Scientist: The target is a BLUF domain-containing protein, or possibly one domain of it: MLIRLTYASRATNGVSSQLIRDILDSSQRNNPAKGLTGMLCCNAEIFLQVLEGPRAAVNELYTRLADDHRHKDLTILDYAEISARRYANWSMGWAGAKQSNRELFLKYSCSDRFDPFSMHAEQIRGLLLELEDNVSAIKPPLID

The starting design is a 79-residue minibinder: SQAKKDYLLMLIGLLYYFIEEALDGYYSVDEVKKLLKDIAKDMGIKNFELDYDEGDSDEEILEKIRKEAEEFKKKVKAQ

A model of the two together, with the target as the first chain:
Amino acid sequence: MLIRLTYASRATNGVSSQLIRDILDSSQRNNPAKGLTGMLCCNAEIFLQVLEGPRAAVNELYTRLADDHRHKDLTILDYAEISARRYANWSMGWAGAKQSNRELFLKYSCSDRFDPFSMHAEQIRGLLLELEDNVSAIKPPLID
Amino acid sequence: SQAKKDYLLMLIGLLYYFIEEALDGYYSVDEVKKLLKDIAKDMGIKNFELDYDEGDSDEEILEKIRKEAEEFKKKVKAQ
């Protein structure tokens, strides 16, 4: 069973470059063996993460993430059985949510701030697709 | 390998993100310098140090970091 889980959370002590690197590095090491793919989107305070893979593997990873003290207020925004992955080539991709994206946030939500906690699944999907097309985002391969 | 190359390119993208956020005041220049140095280490560049003048403003330092990021990108793509 292939599923997609989307959740948001708040960084306990803010989002540093080291924290993002630690998450991406851990995902590159661990995700391929479990069939996990995904996308991490964040700003200085908020994580938005999409996880795709076998139901058991995604559920197991989410349970472990819920015990991670580096973030809090975890909120599942969407859980779906899917026919195809969106992020098949990415053990974990990355996209930044900048204040300069305020018109994009207004396009998909009621706010000009990055606030995934207030958004529906379809709004999140649209926002992520446009953030992924940002020229500053570089997508890593799934596995060599 | 291609996987290492693509991962390094992703980290360079993260560097561009932090340059822009530091210009907007959301992160210190020191954090961006550290990220640049860490990427250099991951690329195999030993003892990398950013070349800038004692009197450079934060904006001038960030622009020098952007230039280094472009050189890093070229070097990674050439591998």

How does it sit?

Colleague: Its first helix lies across the target's Ile20, Leu24, Trp94 and Ile138, its second faces the target's Ser17 and Arg21, and the connecting loop reaches the target's Val15. Every structure and outcome here is computed, with nothing measured.

Scientist: Binder Leu14 touches target Ile20 and Trp94, and Asp42 forms a salt bridge with target Arg21. What's the likely effect of leucine 14 to isoleucine with aspartate 42 to methionine?

Colleague: Likely a gain in binding, so this becomes the current lead. Ile14 keeps only Trp94 and Met42 has no steady partner, but binder Glu20 and Glu21 gain hydrogen bonds to target Ser100 and the Gln99 backbone. Those may outweigh the losses.

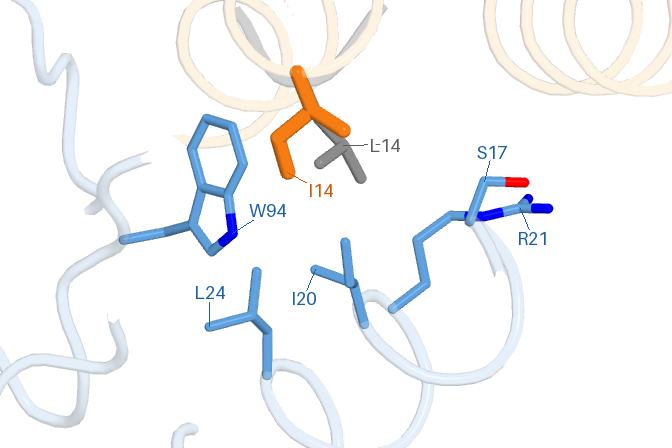
Leucine 14 to isoleucine near target Ile20 and Trp94, with the old side chain gray, the new orange and target residues blue. These views use one predicted model apiece and draw its polar contacts as dashes; the description keeps to bonds found in a majority of the models.

Scientist: Binder Ala3 has no steady contact, and Ile14 touches target Trp94. Tell me if alanine 3 to leucine with isoleucine 14 to valine compromises binding.

Colleague: Yes, predicted binding is severely compromised, and no reliable pose emerges. Valine may be too short for Trp94, though Leu3 could contribute.

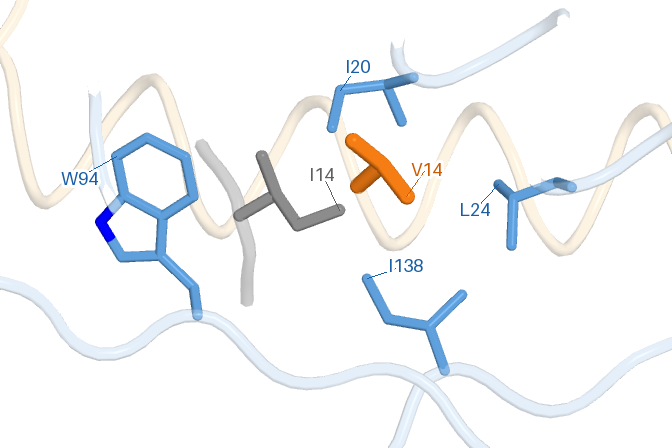
Isoleucine 14 to valine near target Ile20 and Trp94.

Scientist: Binder Leu9 now lacks steady contacts, while Tyr27 touches target Ala44 and hydrogen-bonds to the Val15 backbone. Would ordering leucine 9 to methionine with tyrosine 27 to isoleucine give me a better binder?

Colleague: No, a worse one is predicted. Neither new residue engages the target, and binder Glu20 loses its bond to target Ser100, though Tyr17 gains one to the target's Ala97 backbone. Losing tyrosine's reach and hydroxyl probably loosens the loop.

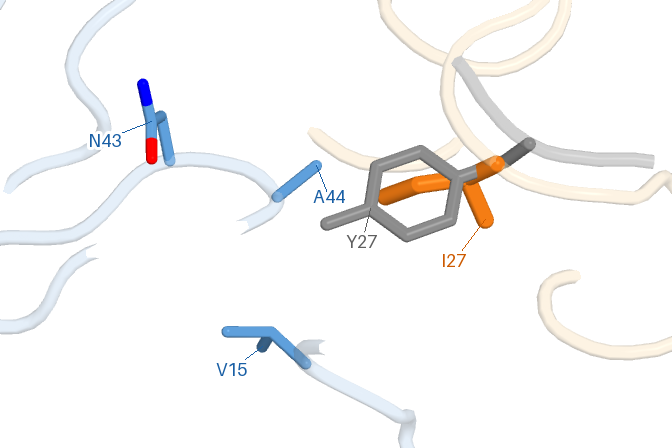
Tyrosine 27 to isoleucine near target Val15 and Ala44.

Scientist: Binder Glu20 pairs with target Lys98 and Ser100, and Leu35 rests on target Ser17 and Arg21. Does glutamate 20 to methionine with leucine 35 to methionine improve or worsen binding?

Colleague: It greatly worsens predicted binding, leaving the placement uncertain. Uncharged Met20 cannot keep the salt bridge to Lys98, a plausible cause.

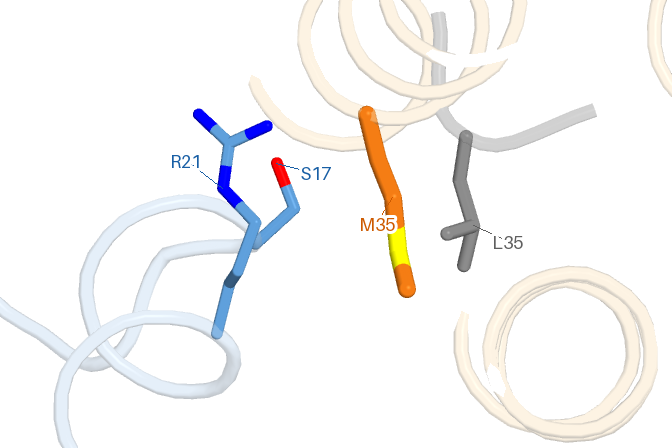
Leucine 35 to methionine near target Ser17 and Arg21.

Scientist: Binder Ile14 meets target Trp94, while Glu31 touches target Ser16 and hydrogen-bonds to the Ser17 backbone. With isoleucine 14 to arginine and glutamate 31 to aspartate, would the complex be more or less stable?

Colleague: Far less stable in the model, with no convincing arrangement. Arginine probably suits this hydrophobic patch badly, and aspartate may fall short of Ser17.

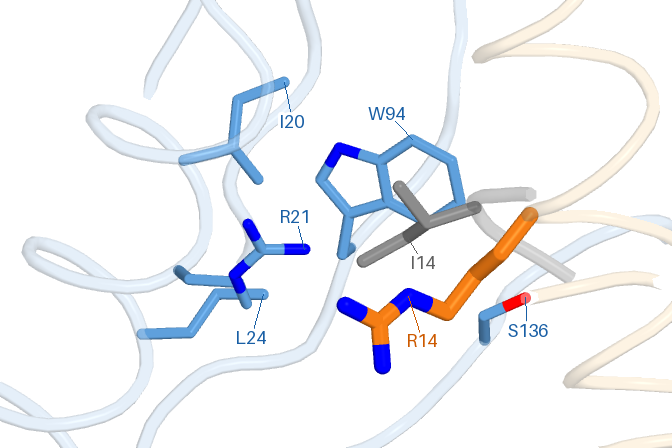
Isoleucine 14 to arginine near target Ile20, Leu24 and Trp94.

Scientist: Binder Asp24 grazes target Gln99, and Leu35 lies against target Ser17 and Arg21. Is binding diminished by aspartate 24 to tyrosine with leucine 35 to phenylalanine?

Colleague: No, it is predicted to be enhanced, and both mutations carry forward. Tyr24 packs against Gln99, Phe35 keeps both partners, and binder Ile14 picks up target Ile20. The broad rings may cover the surface better.

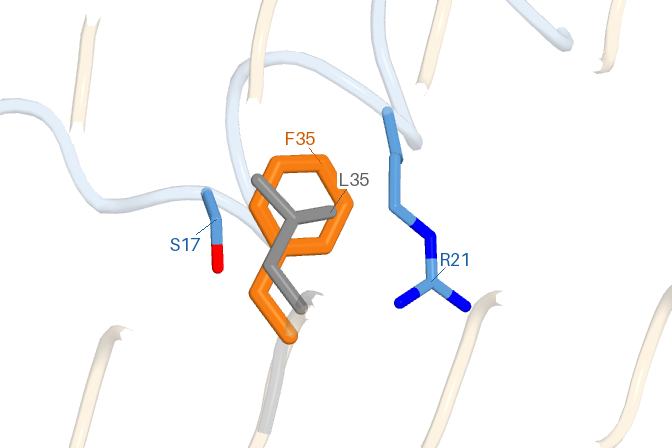
Leucine 35 to phenylalanine near target Ser17 and Arg21.

Scientist: Binder Glu31 bonds to the target's Ser17 backbone, and Asp38 forms a salt bridge with target Arg21. What should I expect from glutamate 31 to glycine with aspartate 38 to valine?

Colleague: Likely a large loss in binding. Gly31 makes no steady contact, and Val38 touches Arg21 without pairing with its charge. Both residues may also weaken the helix.

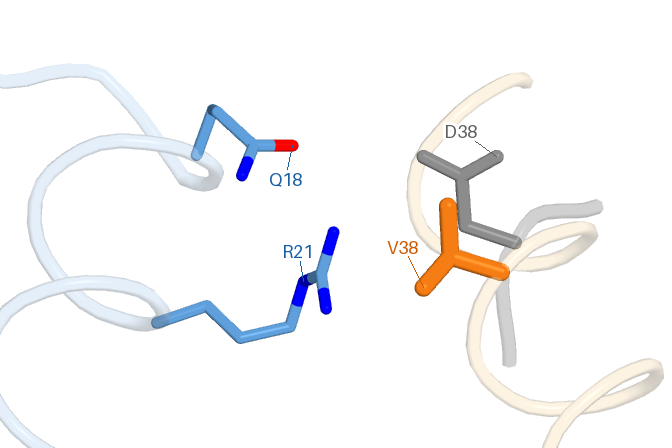
Aspartate 38 to valine near target Gln18 and Arg21.

Scientist: Binder Phe18 covers target Ser16, Ser17 and Ile20, with Glu31 also bonding to Ser17. Does phenylalanine 18 to tyrosine with glutamate 31 to lysine compromise binding?

Colleague: Yes, badly, in the prediction, and no pose is dependable. The added hydroxyl may crowd the site, and lysine is poorly suited to accepting a backbone hydrogen bond.

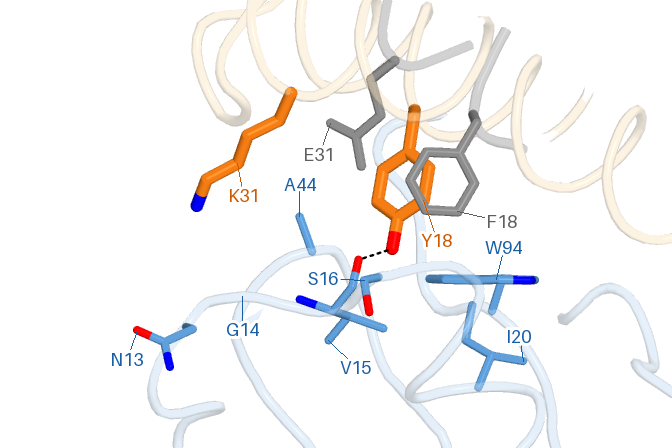
Phenylalanine 18 to tyrosine and glutamate 31 to lysine near target Ser16 and Ile20.

Scientist: Binder Met10 contacts target Leu24, Ile138 and Pro140, and Phe18 reaches target Ile20. Would methionine 10 to glutamate with phenylalanine 18 to aspartate make a better binder?

Colleague: No, the model expects a far worse one and cannot place it confidently. Burying two charges against nonpolar side chains is probably costly.

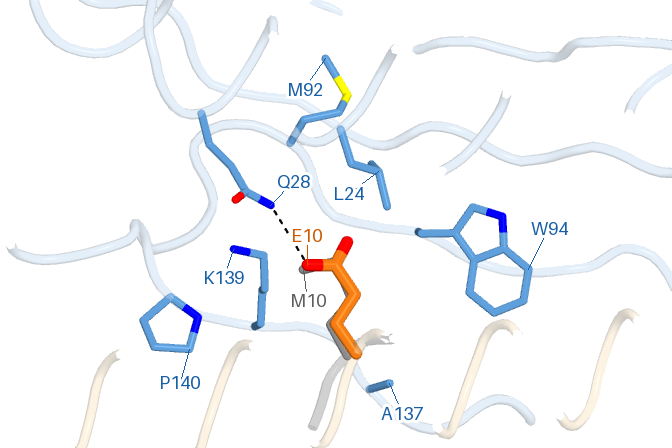
Methionine 10 to glutamate near target Leu24, Trp94 and Pro140.

Scientist: Binder Gly13 only brushes target Trp94 and Ile138, while Glu20 holds target Lys98 and Ser100. Can you tell me whether glycine 13 to valine with glutamate 20 to tyrosine improves or worsens binding?

Colleague: It sharply worsens predicted binding, without a settled pose. Valine may obstruct the helix's close approach, and tyrosine gives up the charge pair.

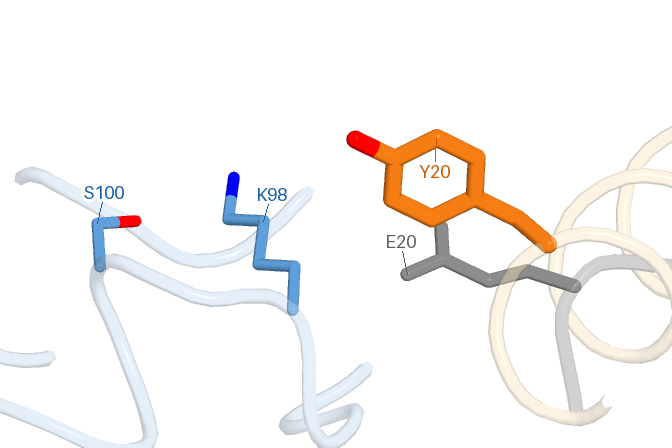
Glutamate 20 to tyrosine near target Lys98 and Ser100.

Scientist: Take binder Met10, against target Leu24, Ile138 and Pro140, and Glu20, against target Lys98 and Ser100. Would methionine 10 to asparagine with glutamate 20 to threonine make the complex more or less stable?

Colleague: Much less stable, as computed, with no trustworthy docking. These short polar residues probably replace neither the hydrophobic packing nor the salt bridge.

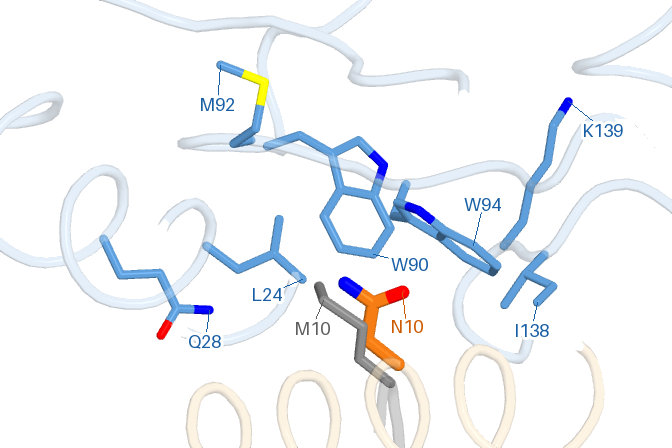
Methionine 10 to asparagine near target Leu24 and Ile138.

Scientist: Binder Gln2 has no steady partner, and Tyr17 lies on target Trp94, Gly96 and Lys98. Is binding diminished in the variant with glutamine 2 to glutamate and tyrosine 17 to phenylalanine?

Colleague: No, predicted binding is enhanced, making this the current lead. Phe17 keeps those contacts and adds target Asn43, perhaps fitting better without the hydroxyl. Glu2 stays unengaged, and binder Glu31 loses its hydrogen bond, so that bond seems dispensable.

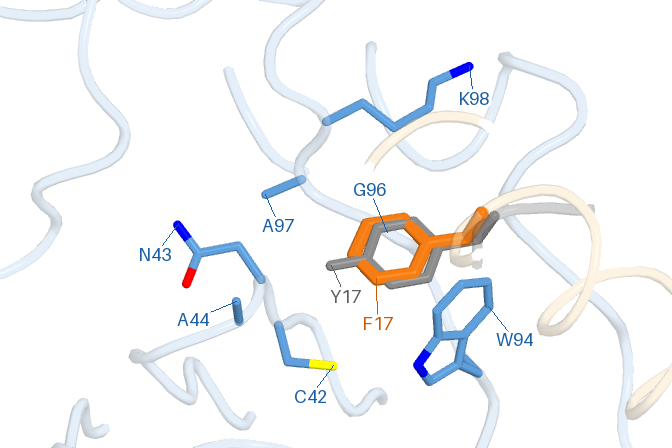
Tyrosine 17 to phenylalanine near target Asn43, Trp94, Gly96 and Lys98.

Scientist: Binder Met10 spans target Leu24, Ile138 and Pro140, and Tyr24 rests on target Gln99. What's the likely effect of methionine 10 to alanine with tyrosine 24 to aspartate?

Colleague: Likely a loss in binding. Ala10 retains only Ile138 and Asp24 hardly reaches Gln99, suggesting too little packing at both sites.

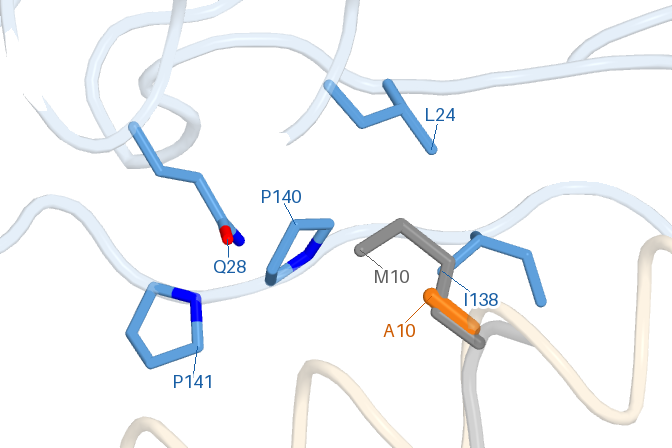
Methionine 10 to alanine near target Leu24, Ile138 and Pro140.

Scientist: Binder Ala3 lacks a steady partner, and Gly13 skims target Trp94 and Ile138. Tell me if alanine 3 to lysine with glycine 13 to isoleucine compromises binding.

Colleague: Yes, heavily, according to the model, which finds no clear pose. As with valine, there may be no room for a branched side chain at 13.

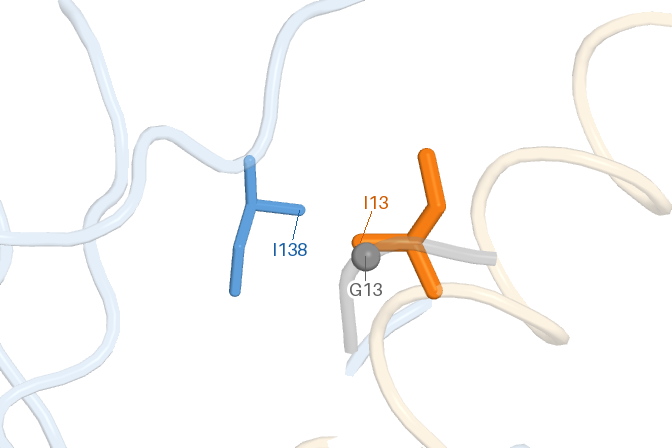
Glycine 13 to isoleucine near target Ile138.

Scientist: Binder Phe35 touches target Ser17 and Arg21, and Met42 touches nothing steadily. Would ordering phenylalanine 35 to tyrosine with methionine 42 to leucine give me a better binder?

Colleague: No, a worse one is expected. Tyr35 keeps the same partners and Leu42 has none, so the contacts don't explain it.

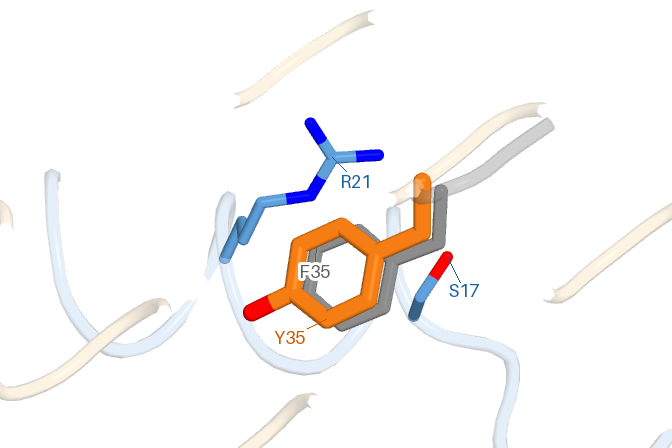
Phenylalanine 35 to tyrosine near target Ser17 and Arg21.

Scientist: Return to binder Met10, on target Leu24, Ile138 and Pro140, and Tyr24, on target Gln99. Does methionine 10 to phenylalanine with tyrosine 24 to aspartate improve or worsen binding?

Colleague: It greatly worsens predicted binding. Phe10 adds target Trp94, and binder Tyr7 gains contacts, but Asp24 only grazes target Ser100. Binder Ile14 loses target Ile20, and Phe18 loses target Ser16 and Ser17. The alanine variant shares Asp24 and suffers less, so the bulky ring probably displaces the helix.

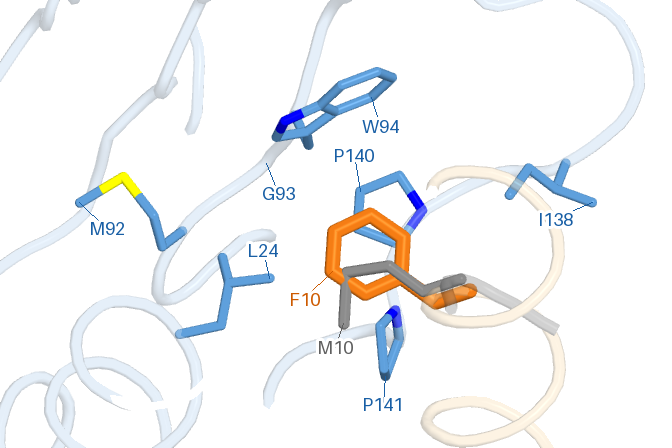
Methionine 10 to phenylalanine near target Leu24, Trp94, Ile138 and Pro140.

Scientist: Binder Phe17 contacts target Asn43, Trp94, Gly96 and Lys98, and Glu20 binds target Lys98 and Ser100. With phenylalanine 17 to alanine and glutamate 20 to aspartate, is the complex more or less stable?

Colleague: It is predicted to be far less stable, with no reliable pose. Alanine removes the ring's packing, and aspartate may be too short despite keeping the charge.

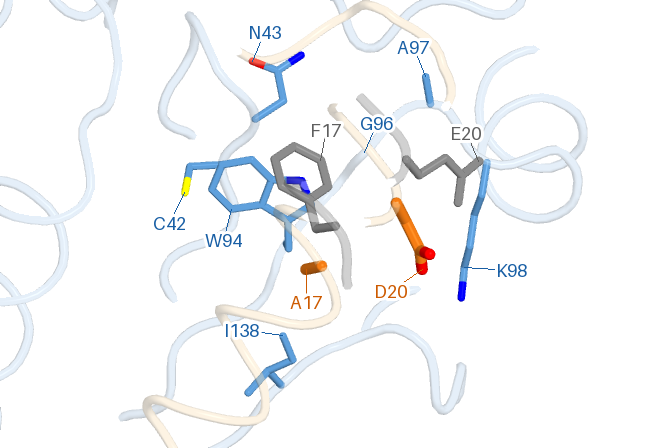
Phenylalanine 17 to alanine and glutamate 20 to aspartate near target Trp94 and Lys98.

Scientist: Which design comes out best?

Colleague: The one carrying Glu2, Ile14, Phe17, Tyr24, Phe35 and Met42, which has a confidently modelled interface and far better predicted binding than the start: SEAKKDYLLMLIGILYFFIEEALYGYYSVDEVKKFLKDIAKMMGIKNFELDYDEGDSDEEILEKIRKEAEEFKKKVKAQ

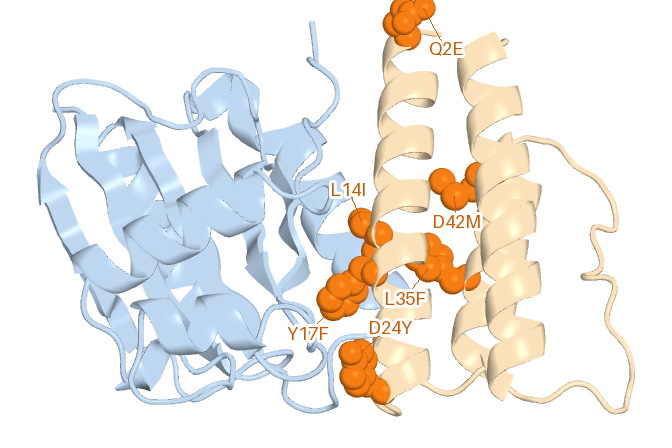
The final complex, with the target pale blue, the binder pale orange and the changed side chains as orange spheres.

Scientist: What does this target want from a binder?

Colleague: The predictions favor a hydrophobic first helix, with flexible Met10 against target Leu24, Ile14 and Phe17 against target Trp94, Phe18 against target Ile20, and tiny Gly13 among them. Around that core, they favor Glu20 and Asp38 pairing with target Lys98 and Arg21, Tyr24 on target Gln99, Tyr27 bonding to the target's Val15 backbone, and Phe35 over target Ser17 and Arg21.

They disfavor charge in the core, branched side chains at binder position 13, a ring at 10, shrinking 10, 14 or 17, and replacing Glu20. Because the mutations come in pairs, most of these single-position preferences remain inferences.